The target was a proline hydroxylase from Gammaproteobacteria, possibly a single domain of the full protein. The site examined was a surface of strands, loops and short helical stretches, and the binder was a 122-residue nanobody. Every structure and binding outcome described here was computed rather than measured.

Target sequence: MSFGLLVPKLKTLYGKKMYVGLSRVVIPGVTFLAHHDIFAKDAPDSFKAKSLQAQFAANVYLSMPSEGGALQIWKDELSTEEFDAMRGDSYGIEPYLLGEPALEIRPEIGDLLIFNSRCMHSVTAGVDDLRLSLSCFIGYCGTENLLSFWS

Starting nanobody sequence: QVQLQESGGGSVQAGGSLKLSCAASGRTDIIKTVGWFRQAPGQDREFVATINNQLIMEYADSVKGRFTISRDNAKNTGYLQMNSLKPEDTAVYYCAADKKAFVYPNGRWDYWGQGTQVTVSS

The two are predicted to dock like this:
Amino acid sequence: MSFGLLVPKLKTLYGKKMYVGLSRVVIPGVTFLAHHDIFAKDAPDSFKAKSLQAQFAANVYLSMPSEGGALQIWKDELSTEEFDAMRGDSYGIEPYLLGEPALEIRPEIGDLLIFNSRCMHSVTAGVDDLRLSLSCFIGYCGTENLLSFWS
Amino acid sequence: QVQLQESGGGSVQAGGSLKLSCAASGRTDIIKTVGWFRQAPGQDREFVATINNQLIMEYADSVKGRFTISRDNAKNTGYLQMNSLKPEDTAVYYCAADKKAFVYPNGRWDYWGQGTQVTVSS
């Protein structure tokens, strides 16, 4: 079930758009290490990979722990080479290695956050309950093109 | 290098439950993410659920609340518990695995099983 206030209007705001919903569950005690989301890394030969100018994550939060679960965002858009060098064998980078984040947001249930997912970002560990979000990516391919949505 | 074998498929009436298993063999040490996909006749393959090595789980909206993905790393096995089954859940279910900890549902997955049929009758 999508959120009626926001999701149905997204399908009609930009002409023909494909809505894609993805629910993510993070258990207590798990830090989501700092990472970036670069569509071209997963689909390098696709037309979308070649035409994207910007990529955003759009998250709605359905459950939050009482403490923690904050989104941290750095200004850095690390290249693939820079990111791979810093993470070594890990899937992401320990947040303290990136210095102080530019922004830290602890969302409330029902919040919609939209952020540049090519920037480094992490999620702090929660303490007592699941962190549950409904999410998709939004791609910008220039002012003459419709927005792209995927998950 | 990695082989995936699904089991647990079959026929069930609407409202019933099934539990699928995906046993991995070979180079199982490189597997970071396990996923389930499904394909109904005449339809494109669609994402169902994923779980990575940090136990971060992702679900398609159509199965959220009804399906639960899990894994047992000691047994190199992933599971999909399917509850409150509906006729529209009828499909061939495929296990997939990847060495990346985060894989976009519509992205490339390195390893695939052969599939197991799930049939839900009304």

The site included the target's L22–V26 strand, the D37–P44 stretch, Y91 and the C-terminal S151. Residues were numbered sequentially along each chain, not by an antibody convention. The starting nanobody could not be placed reliably on the target and served as the current lead until a variant surpassed it.

The first variant carried I56P in CDR2, where the isoleucine had no assignable contacts. It showed poorer predicted binding and still lacked a dependable pose, so no structural cause could be identified.

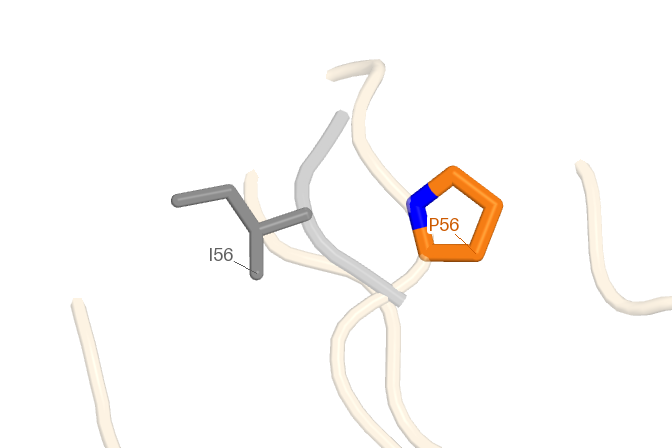
I56P, with the old binder overlaid on the new pose and no target residue near enough to draw; close-ups show old side chains in gray, new ones in orange and target residues in blue. Each close-up shows one of several predicted models, with close polar atoms joined by dashes; only those that persist from model to model count as bonds in the text.

M57F in CDR2 was combined with Y104A and P105M in CDR3, again at positions without defined partners. On this prediction, the substitutions would make binding weaker. The placement remained uncertain and offered no explanation.

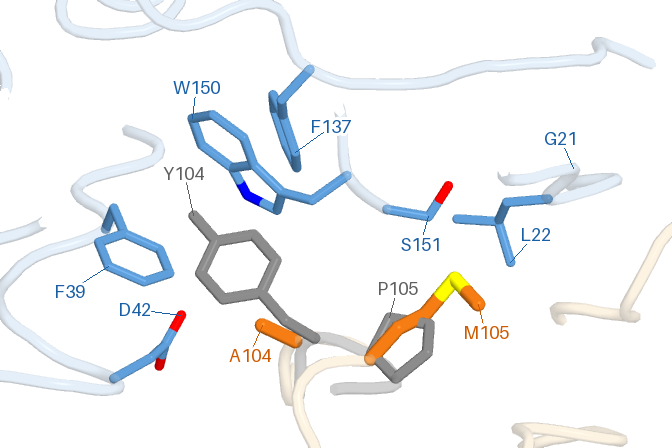
Y104A and P105M, with target residues including L22, F39, D42 and W150.

Another variant joined Y59E in CDR2 to F102M and N106H in CDR3, none of whose original residues had known contacts. Its modelled grip was looser than the starting design's. No reliable complex emerged, and the starting design was kept.

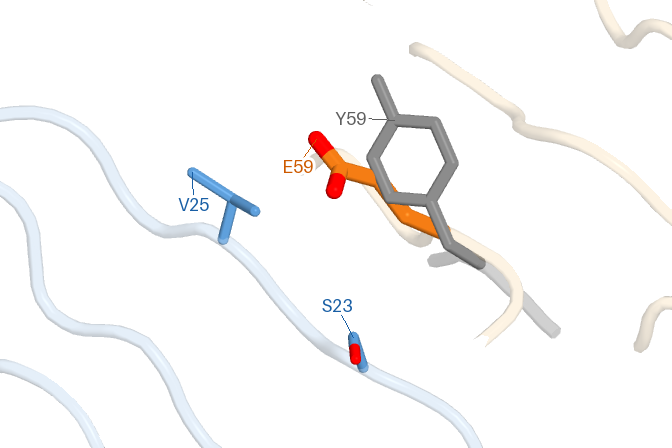
Y59E, with target residues S23 and V25.

G107Y placed an aromatic ring in CDR3, at a glycine with no established contacts. This variant was predicted to bind better. A defined pose appeared, with Y107 resting against the target's L13 and D42. The ring probably supplied an anchor, and replacing the flexible glycine may also have steadied the loop. The variant became the current lead.

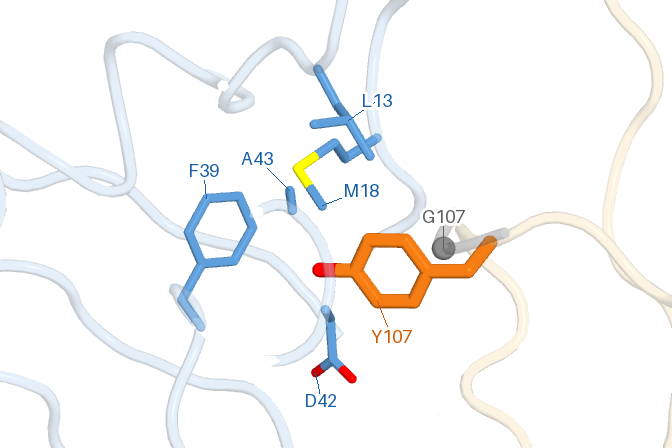
G107Y, with target residues L13, M18, F39, D42 and A43.

Y104H altered a CDR3 tyrosine that hydrogen-bonded to the target's D37 and lay against D42 and F137. Once it was introduced, the nanobody was computed to be neither a tighter nor a weaker binder. H104 only grazed D42, F137 and S151, suggesting that the tyrosine's contacts had contributed little net benefit. The current lead was retained.

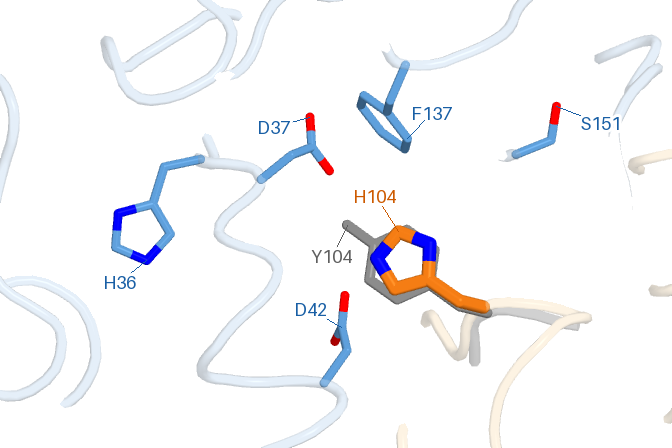
Y104H, with target residues including D37, D42, F137 and S151.

N106H replaced an asparagine that touched the target's M18 and Y19 and hydrogen-bonded to the backbones of Y19 and S151. The variant showed poorer predicted binding. H106 contacted M18 and S151 but made neither hydrogen bond, probably because the bulkier ring could not reproduce the geometry of the small amide.

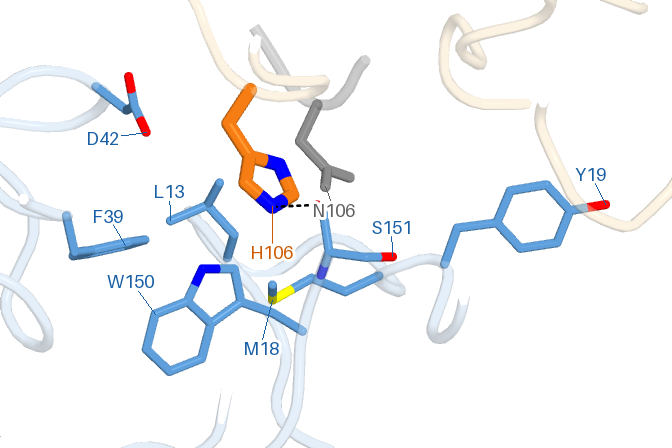
N106H, with target residues including M18, Y19 and S151.

Q54R and Y59S were tested together in CDR2. Q54 had rested on the target's Y91, while Y59 lay against V25 and shared a backbone hydrogen bond with S23. On this prediction, the pair would make binding much weaker. The model no longer settled on a pose. Serine may have deprived V25 of its aromatic cover, or arginine may have fitted poorly near Y91, but the effects were not separated.

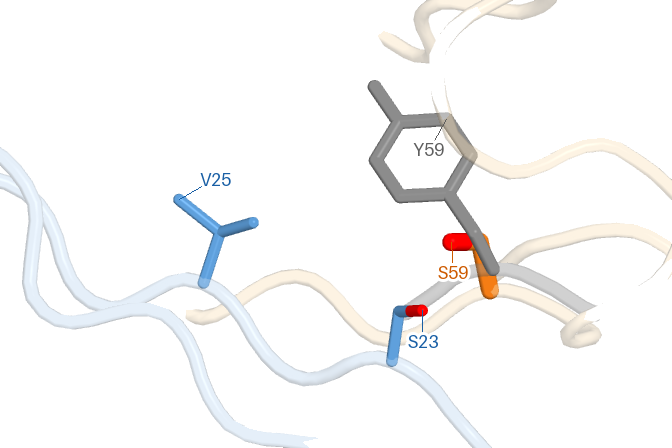
Y59S, with target residues S23 and V25.

I56L, Y59F and P105V changed residues that contacted, respectively, the target's R24 and F32, its S23 and V25, and its L22. The predicted grip was no tighter or looser than before. L56 and F59 preserved their predecessors' contacts, and V105 added contact and a backbone hydrogen bond with S151, which proline, lacking an amide hydrogen, could not have donated. The binder's Y104 gained contacts with F39, W150 and S151 but lost its bond to D37, and N106 lost both of its hydrogen bonds. Gains and losses apparently cancelled, and the current lead stood.

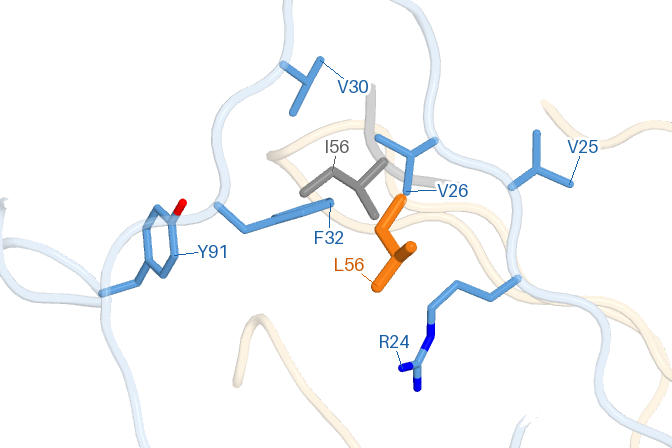
I56L, with target residues including R24, V26, V30 and F32.

N53G, N106G and Y107G removed three side chains. N53 in CDR2 had no persistent partner, N106 engaged the target's M18, Y19 and S151, and Y107 met L13 and D42. This variant was predicted to bind far worse, and its placement became unreliable. Lost anchoring and added loop flexibility were plausible causes, consistent with the earlier single substitutions at 106 and 107.

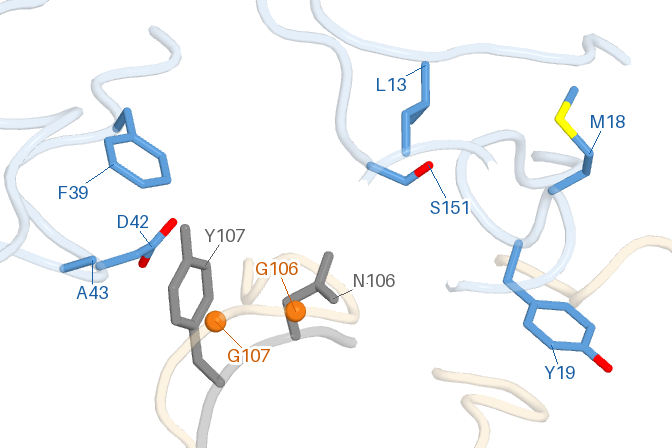
N106G and Y107G, with target residues including L13, Y19, D42 and S151.

Q54Y, E58F and Y104I were then combined. Q54 had contacted the target's Y91, E58 had touched L22 and formed a salt bridge with R24, and Y104 had engaged D37, D42 and F137. With these substitutions, the nanobody became a much weaker binder in the model, without a credible pose. Phenylalanine could not maintain the salt bridge, a likely cost, although no substitution could be blamed alone.

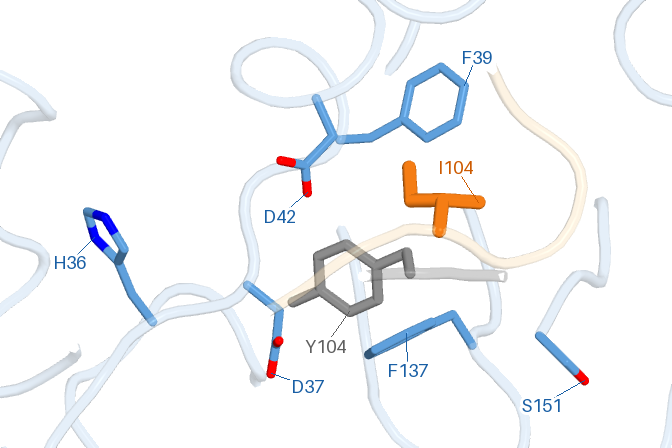
Y104I, with target residues including D37, F39, D42 and F137.

F102K and Y104N exchanged two CDR3 aromatics for polar residues. F102 had lain against the target's F32 and Y91, and Y104 against D42 and F137, with its hydrogen bond to D37. The variant showed better predicted binding. K102 merely brushed Y91, whereas N104 hydrogen-bonded to both R24 and D37. Polar side chains may have suited this charged region better, though neither substitution was tested alone. Both were carried into the current lead.

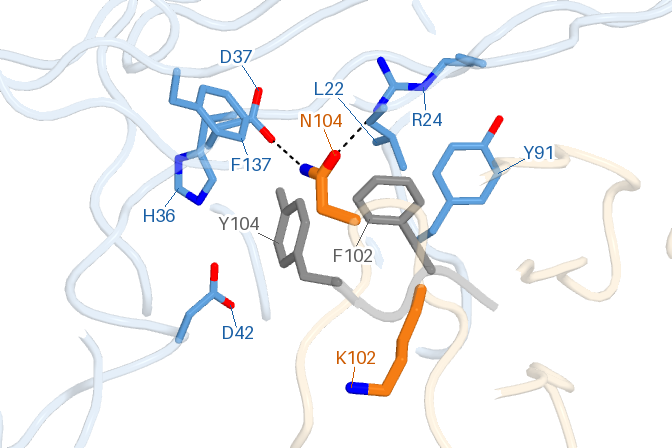
Y104N and F102K, with target residues including R24, D37, D42 and Y91.

N53T, A101P and P105L followed. N53 still had no lasting contact, while A101 touched the target's Y91 and P105 its L22. On this prediction, the combination would make binding much stronger. T53 lightly touched Y91, P101 stayed against it, and L105 retained L22 while adding contact and a backbone hydrogen bond with S151. Elsewhere, the binder's K32 reached D89, N52 reached Y91, and Q54 bonded to the L33 backbone. Moving the proline may have reshaped CDR3 favorably. The S151 bond alone seemed insufficient, since the V105 variant had formed it without net gain. All three substitutions entered the current lead.

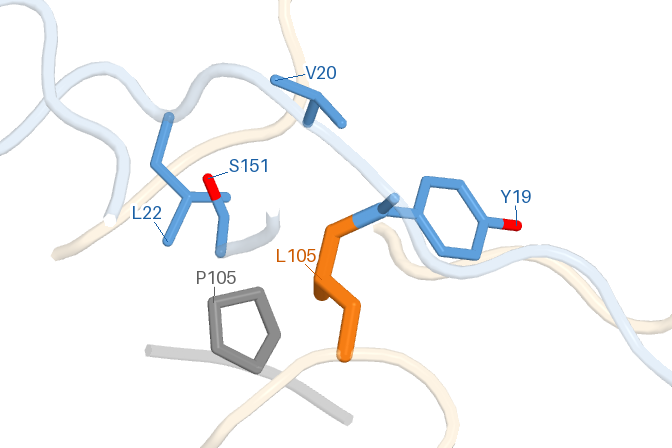
P105L, with the old binder overlaid on the new pose and target residues Y19, V20, L22 and S151.

R108E reversed the charge of a CDR3 residue that only skimmed the target's D42 and P44. The variant's modelled grip was tighter than before. E108 sat more closely against both residues, and the binder's I56 gained contact with V30, although K100 lost packing against D42 and N106 against M18. Charge did not readily explain the result, because E108 and now the binder's D98 both lay near the acidic D42. A better fit may have outweighed repulsion. This variant became the current lead.

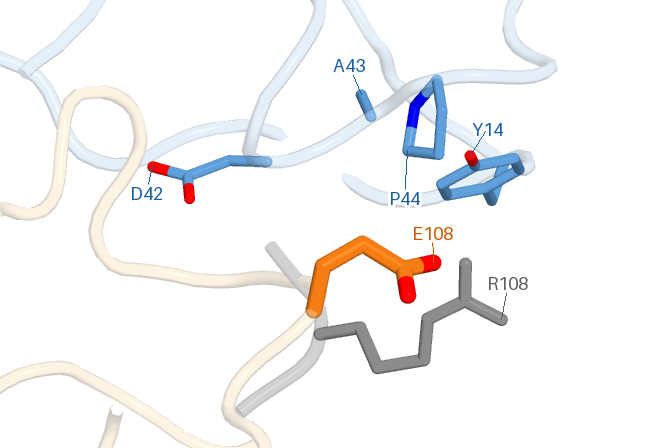
R108E, with target residues Y14, D42, A43 and P44.

L55I in CDR2 was paired with P101G and L105M. L55 had grazed the target's V25, P101 had rested on Y91, and L105 had engaged L22 and S151. The variant was predicted to bind worse. M105 kept the leucine's contacts and I55 lightly touched V25 and I27, but G101 made only faint contact with R87 and Y91. Despite some gains elsewhere, the binder's Q54 lost its bonds to the T31 and L33 backbones, and K102 approached the similarly charged R24. A loop loosened by glycine was one possible cause.

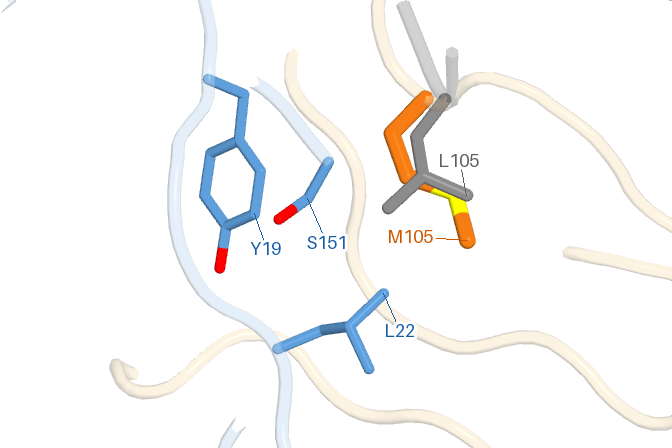
L105M, with target residues Y19, L22 and S151.

I56M was combined with N106H. I56 had nestled among the target's R24, V26, V30 and F32, and N106 had touched Y19. Once both were introduced, the nanobody was computed to be a much weaker binder. The pose shifted: M56 contacted only F32 and Y91, H106 had no stable partner, and the binder's K32 lost its hold on D89 and Y91. Histidine had already been unfavorable alone, and the unbranched methionine may have filled the hydrophobic patch less well.

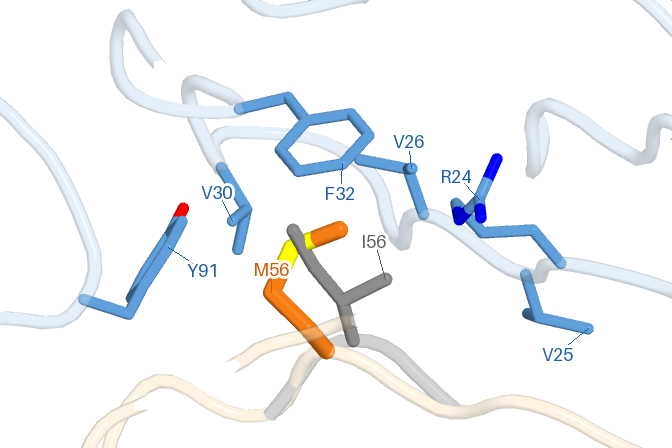
I56M, with target residues including R24, V26, V30, F32 and Y91.

The best design overall was therefore the R108E variant, carrying N53T, A101P, F102K, Y104N, P105L, G107Y and R108E. It had a confidently modelled interface and far better predicted binding than the start.

Final nanobody sequence: QVQLQESGGGSVQAGGSLKLSCAASGRTDIIKTVGWFRQAPGQDREFVATINTQLIMEYADSVKGRFTISRDNAKNTGYLQMNSLKPEDTAVYYCAADKKPKVNLNYEWDYWGQGTQVTVSS

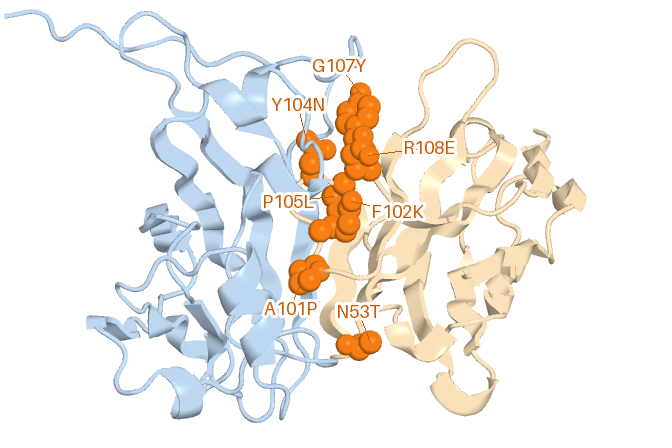
The final complex, with the target in pale blue, the binder in pale orange and side chains differing from the start as orange spheres.

The predictions favored a binder whose CDR2 ran along the target's L22–V26 strand, with backbone hydrogen bonds from binder positions 57 and 59 to V25 and S23. This arrangement featured a branched hydrophobic residue at 56, an acid at 58 to pair with R24, and an aromatic ring at 59 over V25. The binder's K32, N52, Q54 and P101 surrounded the target's Y91.

In CDR3, the favored design had lysines at 100 and 102 forming salt bridges with the target's D42, V103 against I38, F39 and F137, and a small polar residue at 104, which finally lay against F39, D42 and W150. Leucine at 105 met L22 and S151, and asparagine at 106 met Y19. Tyrosine at 107, by then against L13, Y14 and K16, and glutamate at 108 were the only gains traced to single substitutions. The predictions disfavored histidine at 106, proline at 56 and glycine at 107, and, less certainly because they arose in combinations, glycine at 101 or 106, methionine at 56, and loss of Q54, the acid at 58 or the ring at 59.